# A nanobody against a fimbrial protein

The target was a fimbrial protein from Enterobacterales: MYLSLNITVPQTCSINAGQTVIVDFGNISTGAFKTAGARAQNINPKESTLSVTCDNIASGTNLNMRLQANNVAGNIVISDNSDVGFIVTDSSDKELTPNSLSSFIPFSLDGNTRANARIRVYPASVTGIRPDEGPVTSQAYLRIDFP

The starting nanobody, numbered sequentially rather than by an antibody scheme, was: QVQLVESGGGLVQAGGSLRLSCAVSGRTDSIKVLGWFRQAPGKEREFVATISRNGAFTLYADSVKGRFTISRDTAKNMVFLQMNSLKIEDTALYYCAVAISKRSVNFEDESSYAYWGQGTQVTVSS

Here is the predicted structure of the unmutated complex.
Amino acid sequence: MYLSLNITVPQTCSINAGQTVIVDFGNISTGAFKTAGARAQNINPKESTLSVTCDNIASGTNLNMRLQANNVAGNIVISDNSDVGFIVTDSSDKELTPNSLSSFIPFSLDGNTRANARIRVYPASVTGIRPDEGPVTSQAYLRIDFP
Amino acid sequence: QVQLVESGGGLVQAGGSLRLSCAVSGRTDSIKVLGWFRQAPGKEREFVATISRNGAFTLYADSVKGRFTISRDTAKNMVFLQMNSLKIEDTALYYCAVAISKRSVNFEDESSYAYWGQGTQVTVSS
């Protein structure tokens, strides 16, 4: 099972690792998805680091990263299996609320106008119903903008 | 084949409460989720709330969160919508709907729902 993340940045900035990040959990037991709205039991998160480089921007400039998705329940990005989704957090496990202007990961450019933004991704149960076996995929968007 | 019959609509003053019911019959073992949608005159039909077959999962439109509660009675094959603190903007024809698939489902998208009732009118007056 995997989450595909499409990343957008301000026009004066770029992402070093490309515009799409795949977060792949491989095979996960369907028994891990027991409680509606909860992270999958005994599954470690996957971490991704987004390297941002900007031109013609002052060092120390603040940036915000927000989560967007078309199919959501609370903080869960729902997959193509409606029992299963993904929760995206910051590096301190604070959950992002998709499509919320008040839910973001703040970060700042360093002296070289570069920054690393880090996320964690957890598989999650949407319904608390044990999902059917099979492939699970989802798509979401990370938008990086100025405050 | 699933049949849905809504009831409990009517005229209510703003700030008031109303409880809608949906009786579900036919091949009820195929149902995965049940939902409420509404359509105001001259507007597109919009999502209100959904509940999973087991009742453990609910989802609400932002416009109704904290005011509306979806529930179900599985023994009676019923789904309910308790509407509190009603506003004039809640005036609409309210539909019960069911989804029979868990694949490529968006709970807020009417295209994910296979069977629909005829609707019950809710009118909120000042």
């Amino acid at each position: 099972m995997y989450l595909s993340l499409n990343i957008t940045v301000p026009q004066t900035c770029s992402i070093n690792a490309g515009q799409t990040v795949i977060v792949d959990f491989g095979n996960i037991s369907t028994g891990a998805f027991k409680t509606a709205g909860a992270r999958a039991q005994n599954i470690n998160p996957k971490e991704s680091t987004l390297s941002v480089t900007c031109d013609n921007i002052a060092s120390g400039t603040n940036l915000n990263m927000r989560l967007q998705a078309n199919n959501v329940a609370g903080n869960i990005v729902i997959s193509d299996n409606s029992d299963v989704g993904f929760i995206v957090t910051d590096s301190s496990d604070k959950e992002l609320t998709p499509n919320s202007l008040s839910s973001f990961i703040p970060f700042s450019l360093d002296g070289n106008t570069r920054a690393n933004a880090r996320i964690r991704v957890y598989p999650a149960s949407v319904t608390g119903i044990r999902p059917d076996e099979g492939p699970v995929t989802s798509q979401a968007y990370l938008r990086i903008d100025f405050p | 084949q699933v049949q849905l019959v809504e009831s409990g609509g009517g005229l209510v003053q703003a700030g008031g409460s109303l409880r809608l019911s949906c009786a579900v019959s036919g091949r009820t073992d195929s149902i995965k989720v049940l939902g409420w949608f509404r359509q105001a005159p001259g507007k597109e039909r919009e999502f209100v709330a959904t509940i999973s077959r087991n009742g453990a999962f609910t989802l609400y439109a932002d416009s109704v969160k904290g005011r509306f509660t979806i529930s179900r009675d599985t023994a009676k094959n019923m789904v309910f919508l308790q509407m509190n603190s009603l506003k004039i903007e809640d005036t609409a024809l309210y539909y019960c709907a069911v989804a029979i698939s868990k694949r490529s489902v968006n709970f807020e998208d009417e295209s994910s729902y296979a069977y629909w009732g005829q609707g019950t009118q809710v009118t909120v007056s000042s």

Every structure here was computed, and every statement about binding is a prediction from a modeled interface, not a measurement.

## CDR3 and the target's I78–D83 stretch

The first variant made the replacement F107W in the binder's CDR3, where the phenylalanine rested against the target's I78 and S82. Carrying F107W, the binder was predicted to attach far less firmly than the starting design. The model could no longer place it reliably, so there were no new contacts to interpret. Tryptophan is aromatic too, but its larger ring system may not have fit the space.

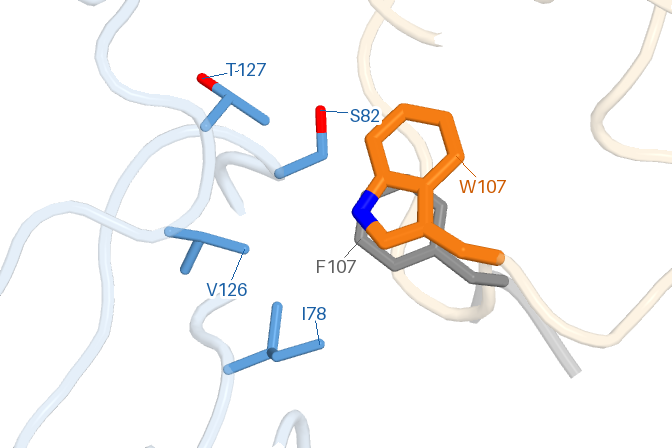
F107W beside the target's I78, S82, V126 and T127, with the old side chain gray, the new one orange and target residues blue. In every panel, a dashed line is a polar contact in that particular model; the text goes by what most predictions agree on, which may be fewer bonds.

The replacement S104N changed a CDR3 residue whose backbone was hydrogen-bonded to the backbone of the target's D80. Edited this way, the binder was expected to bind more strongly, and it became the running best. N104 kept that bond, while the binder's neighboring R103 now also packed against D80. Asparagine may have helped indirectly, by favoring a loop shape that settled R103 against the target.

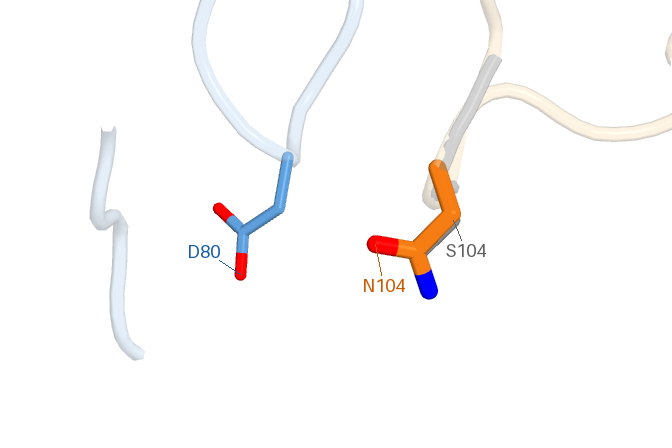
S104N beside the target's D80.

The next variant paired L59N with F107H. The binder's L59, in CDR2, lay against the target's A73, and its F107 against I78 and S82. Predicted affinity fell sharply, and no dependable binding geometry emerged. Both replacements put polar groups where nonpolar ones had packed, which probably made burial more costly, but their effects could not be separated.

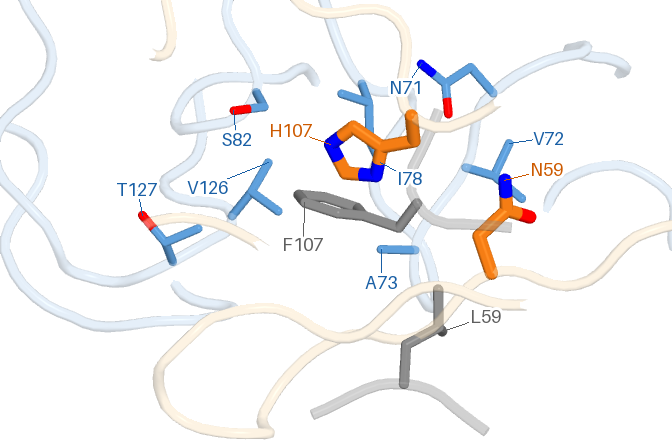
F107H and L59N with the target's N71, V72, A73, I78, S82, V126 and T127.

K102Y replaced a well-connected CDR3 lysine, which hydrogen-bonded through its backbone to the target's S82, lay against D83 and formed a salt bridge with it. For this variant, the modeled association was strongly disfavored relative to the running best. Y102 retained the S82 bonds and the packing on D83, but the salt bridge vanished, as did the packing of the binder's R103 on D80. A neutral ring cannot balance an aspartate's charge, which likely explained much of the loss.

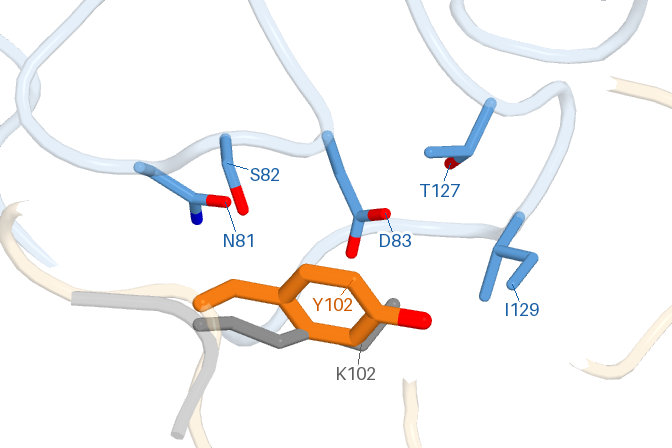
K102Y with the target's N81, S82, D83, T127 and I129.

## The surface around the target's N70–A73

The binder's N106, in CDR3, hydrogen-bonded to the backbone of the target's N70 and leaned on N71. Carrying N106R, the binder was predicted to attach about as firmly as the running best, so the replacement was not kept. Arginine preserved both interactions and also packed against N70, while the binder's L59 lost touch with A73. The gain and the loss may have offset each other.

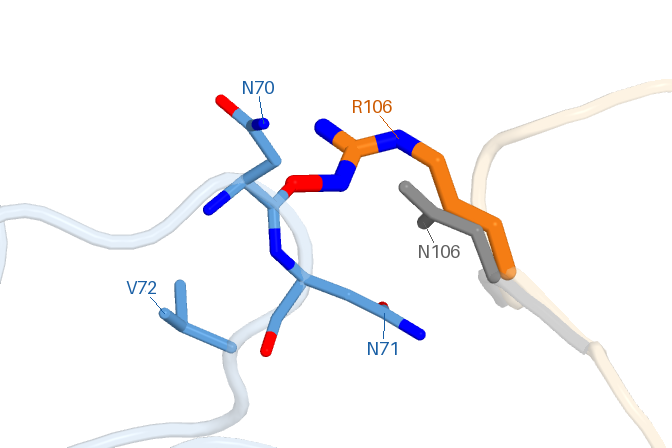
N106R beside the target's N70, N71 and V72.

Another variant combined N106R, at that same N70 and N71 contact, with I31T, at a CDR1 position that had no lasting contact with the target. With both replacements, the binder was expected to bind about as strongly as the running best, and neither was carried forward. T31 also stayed clear of the target, and R106 reproduced the asparagine's contacts, consistent with the unchanged prediction.

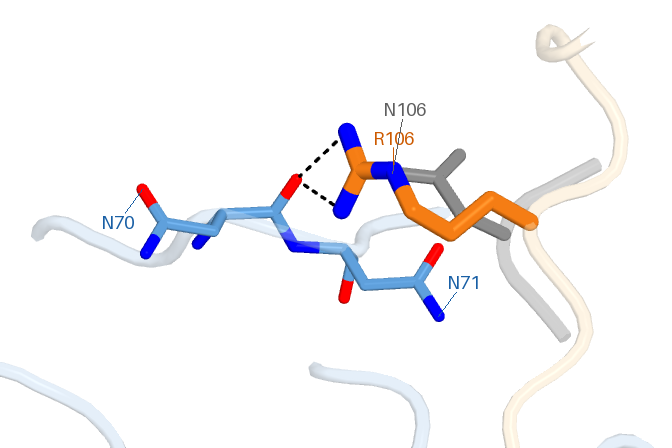
N106R beside the target's N70 and N71.

F57N replaced the CDR2 ring that lay across the target's A73, V126 and T127. Predicted affinity dropped steeply, and the model found no convincing placement for the binder. Those target residues offer small, mostly nonpolar surfaces that a flat ring can cover together. A short, polar asparagine probably could not span them.

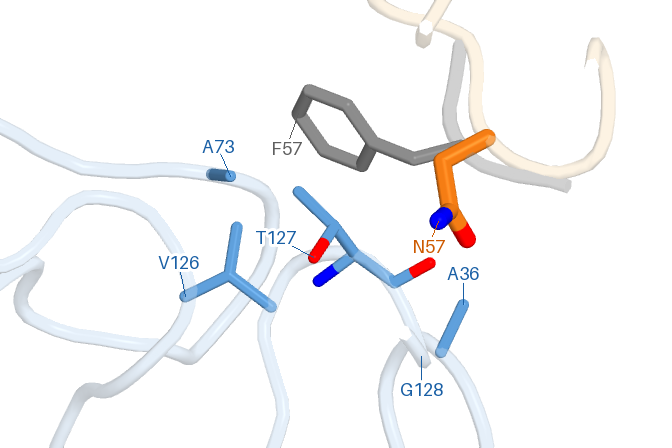
F57N, laid onto the earlier design's pose, with the target's A36, A73, V126, T127 and G128.

K102R and F107Q came together, altering the binder's lysine at the target's S82 and D83 and its phenylalanine at I78 and S82. The computed association was heavily disfavored relative to the running best, and the binder's position became uncertain. Arginine kept the positive charge, whereas glutamine removed a hydrophobic ring, making F107Q the likelier cause. Even so, this pair could not show whether K102R alone would be tolerated.

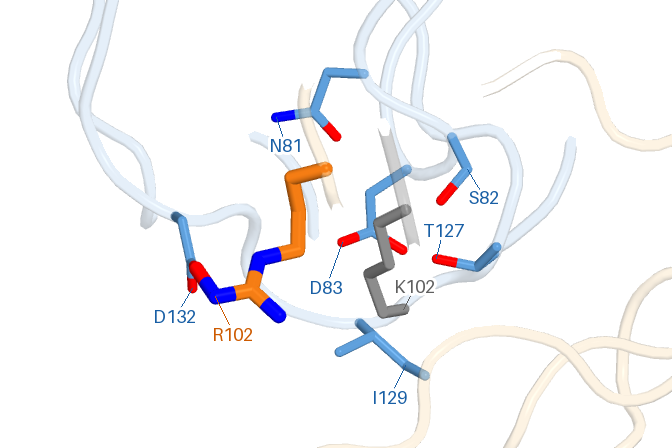
K102R with the target's N81, S82, D83, T127, I129 and D132.

The replacement E108Q changed a CDR3 glutamate that only grazed the target's V72. Carrying it, the binder was predicted to attach more firmly, and this variant became the running best, with S104N retained. Q108 formed a hydrogen bond to the backbone of V72. Glutamine has nearly the shape of glutamate, but its amide can donate a hydrogen bond to a backbone carbonyl, which a charged carboxylate cannot. That ability, along with shedding a charge near the interface, plausibly explained the gain.

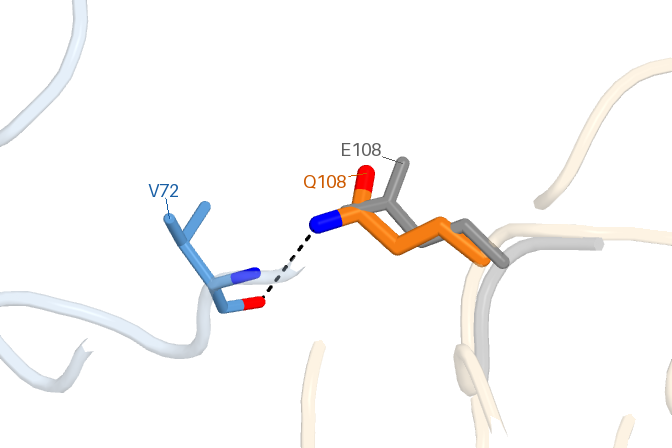
E108Q beside the target's V72.

## The target's D80 and the binder's outlying positions

The binder's R103 formed a salt bridge with the target's D80, hydrogen-bonded to its backbone, and packed against D80 and N81. Edited by R103D, the binder was expected to bind far less strongly. No trustworthy model of the complex resulted. The replacement removed a long, positive side chain and set a negative one near D80, so repulsion probably compounded the lost attraction.

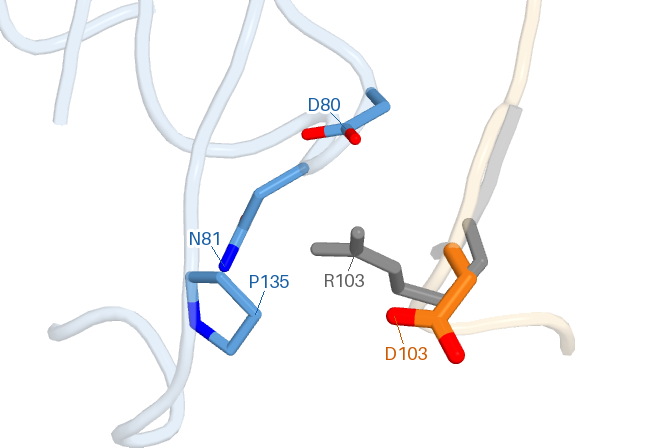
R103D with the target's D80, N81 and P135.

I31T and N106R were then tried on the running best that now included Q108. As before, the binder's I31 had no persistent target contact, and its N106 met the target's N70 and N71. Predicted affinity went down, and the pair was set aside. R106 kept the asparagine's contacts, the binder's N54 gained a hydrogen bond to the backbone of the target's T127, and its F107 reached V126. These contacts did not explain the decline. Because the same pair had earlier been neutral, its effect may have depended on the surrounding sequence.

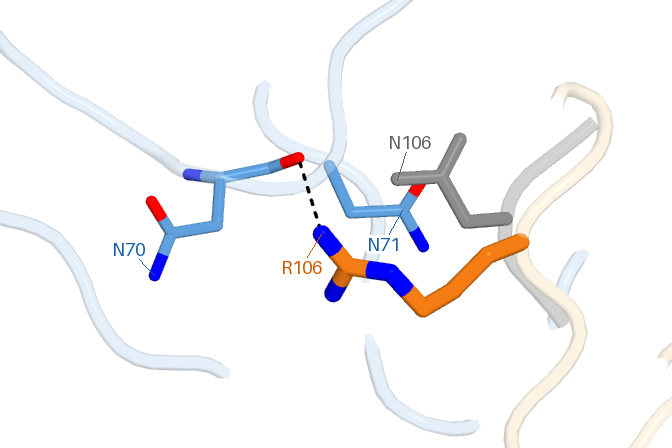
N106R with the target's N70 and N71.

The next variant joined I31T with R53W, in CDR2; neither original residue touched the target consistently. Its modeled association was disfavored relative to the running best. The new side chains made no steady contact either, but the binder's F107 picked up the target's T127 while its N54 slipped off I129. A small shift in the loops might have been responsible, though neither replacement could be singled out.

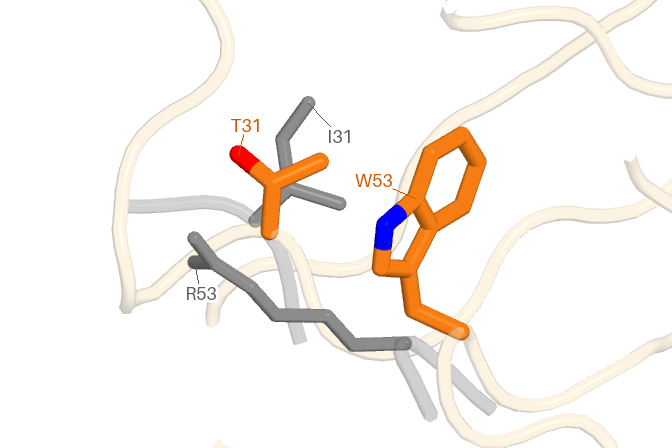
R53W and I31T, with no target residue near enough to be drawn.

I31T was also tried alone, at the same CDR1 position outside the contact surface. Carrying only this replacement, the binder was predicted to attach with about equal firmness, and the running best stood. T31 likewise formed no lasting contact. It therefore seemed insufficient, by itself, to account for the declines in the paired variants.

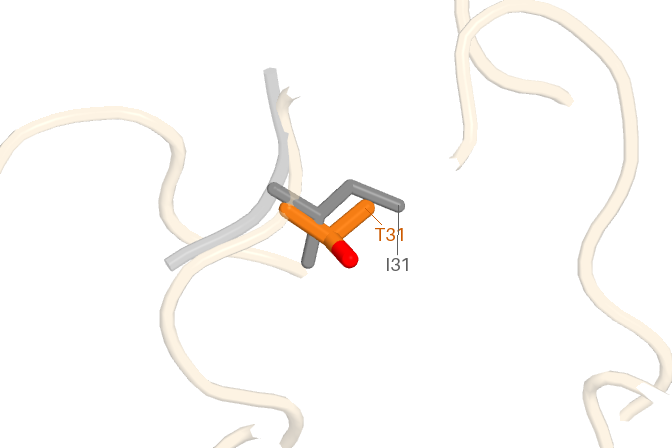
I31T, with no target residue close enough to be drawn.

R103G removed the binder side chain that paired with the target's D80 and rested against N81. With this replacement, the binder was expected to bind much less strongly. G103 made backbone hydrogen bonds with N81 and S82, and elsewhere the binder's K32 formed a salt bridge with D83, its N104 packed on D80 and its F107 on V126. However, its K102 lost the hydrogen bonds to S82, and its N54 left I129. Together with R103D, this suggested that arginine supported both charge pairing and the loop's arrangement, and that the new contacts were poor substitutes.

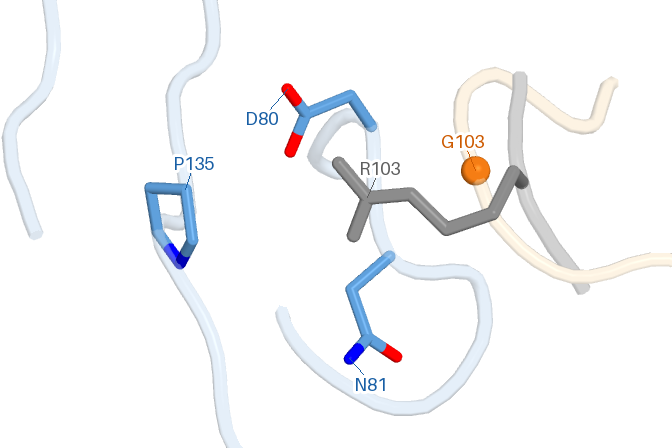
R103G with the target's D80, N81 and P135.

R53W was then made by itself, replacing the CDR2 arginine that had no regular partner on the target. Predicted affinity stayed about the same, and the replacement was not adopted. W53 found no steady partner either. Since I31T and R53W were each neutral alone, the decline appeared to belong to their combination, for reasons the contacts left unclear.

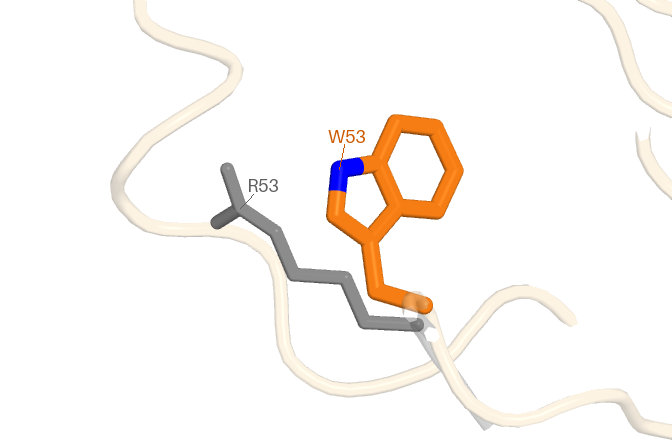
R53W, with no target residue near enough to be drawn.

## CDR1 and the contacts around the target's T127

V33A and L34M changed adjacent CDR1 residues, neither in sustained contact with the target. For the binder carrying both, the predicted association was favored over the running best, and both were carried forward. A33 and M34 also stayed off the target, but the binder's N54 gained a hydrogen bond to the backbone of T127, while its R103 stopped packing on N81. Repacking within the nanobody may have adjusted its loops. Neither replacement could be credited separately, and the N54 bond was an incomplete explanation, having also appeared in a variant predicted to bind more weakly.

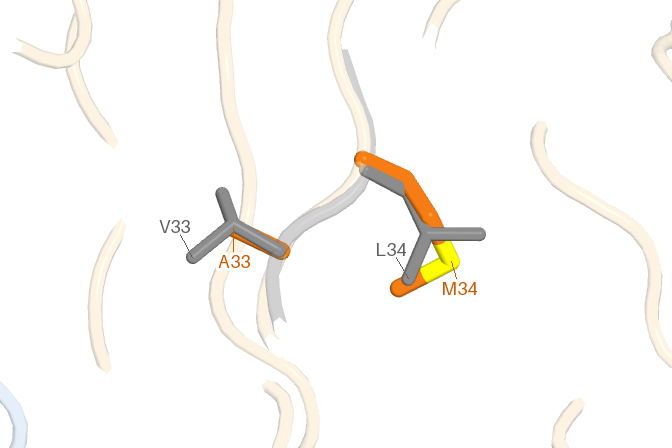
V33A and L34M, with no target residue close enough to be drawn.

F57Y and F107L altered the binder's ring over the target's A73, V126 and T127 and its ring against I78 and S82. Carrying both, the binder was predicted to attach far less firmly, and the model could not settle on a placement. Tyrosine added a hydroxyl that may have been hard to accommodate, while leucine kept hydrophobicity but lost the flat ring. Either could have been responsible.

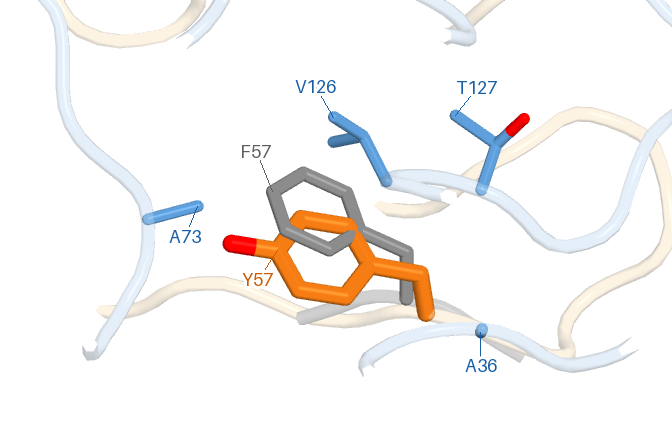
F57Y with the target's A36, A73, V126 and T127.

## What the target wants from a binder

The best design overall carried V33A, L34M, S104N and E108Q. Its modeled interface was confident, and it was predicted to bind far better than the starting nanobody.

Its sequence was: QVQLVESGGGLVQAGGSLRLSCAVSGRTDSIKAMGWFRQAPGKEREFVATISRNGAFTLYADSVKGRFTISRDTAKNMVFLQMNSLKIEDTALYYCAVAISKRNVNFQDESSYAYWGQGTQVTVSS

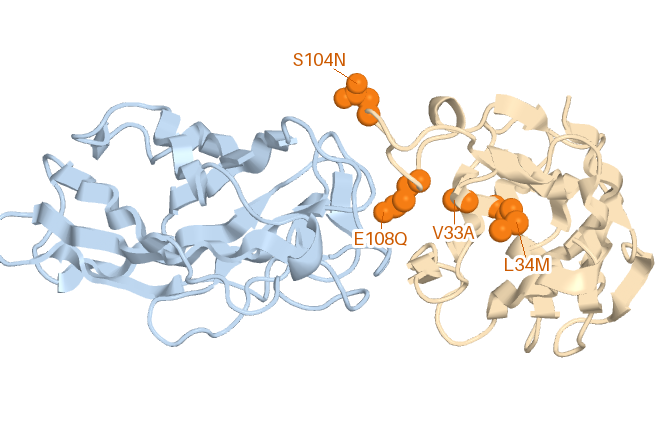
The whole final complex, with the target pale blue, the binder pale orange and side chains that differ from the start as orange spheres.

The predictions favored phenylalanine at binder position 57, covering the target's A73, V126 and T127, and at 107, against I78 and S82. Every variant that changed either fared far worse, although only F57N and F107W were tested alone. Nearby, the binder's L59 packed on A73, its S52 and N54 met T127, and N54 also rested on I129.

Facing the target's acidic D80 and D83, the predictions favored the binder's positive K102 and R103. K102 kept its salt bridge with D83. R103 was not among the final model's steady contacts, yet both earlier replacements of it were costly. Backbone hydrogen bonds from binder positions 102, 104 and 105 held CDR3 against the target's S82, D80 and N71, and N106 bonded to the backbone of N70. Neutral amides were preferred at 104 and 108, although Q108's bond to V72 was not evident in the final model. In CDR1, A33 and M34 were favored as a pair.

The predictions argued against polar or bulkier substitutes for the two phenylalanines, against removing or reversing the positive charges, and against assuming that individually neutral replacements would stay neutral when combined.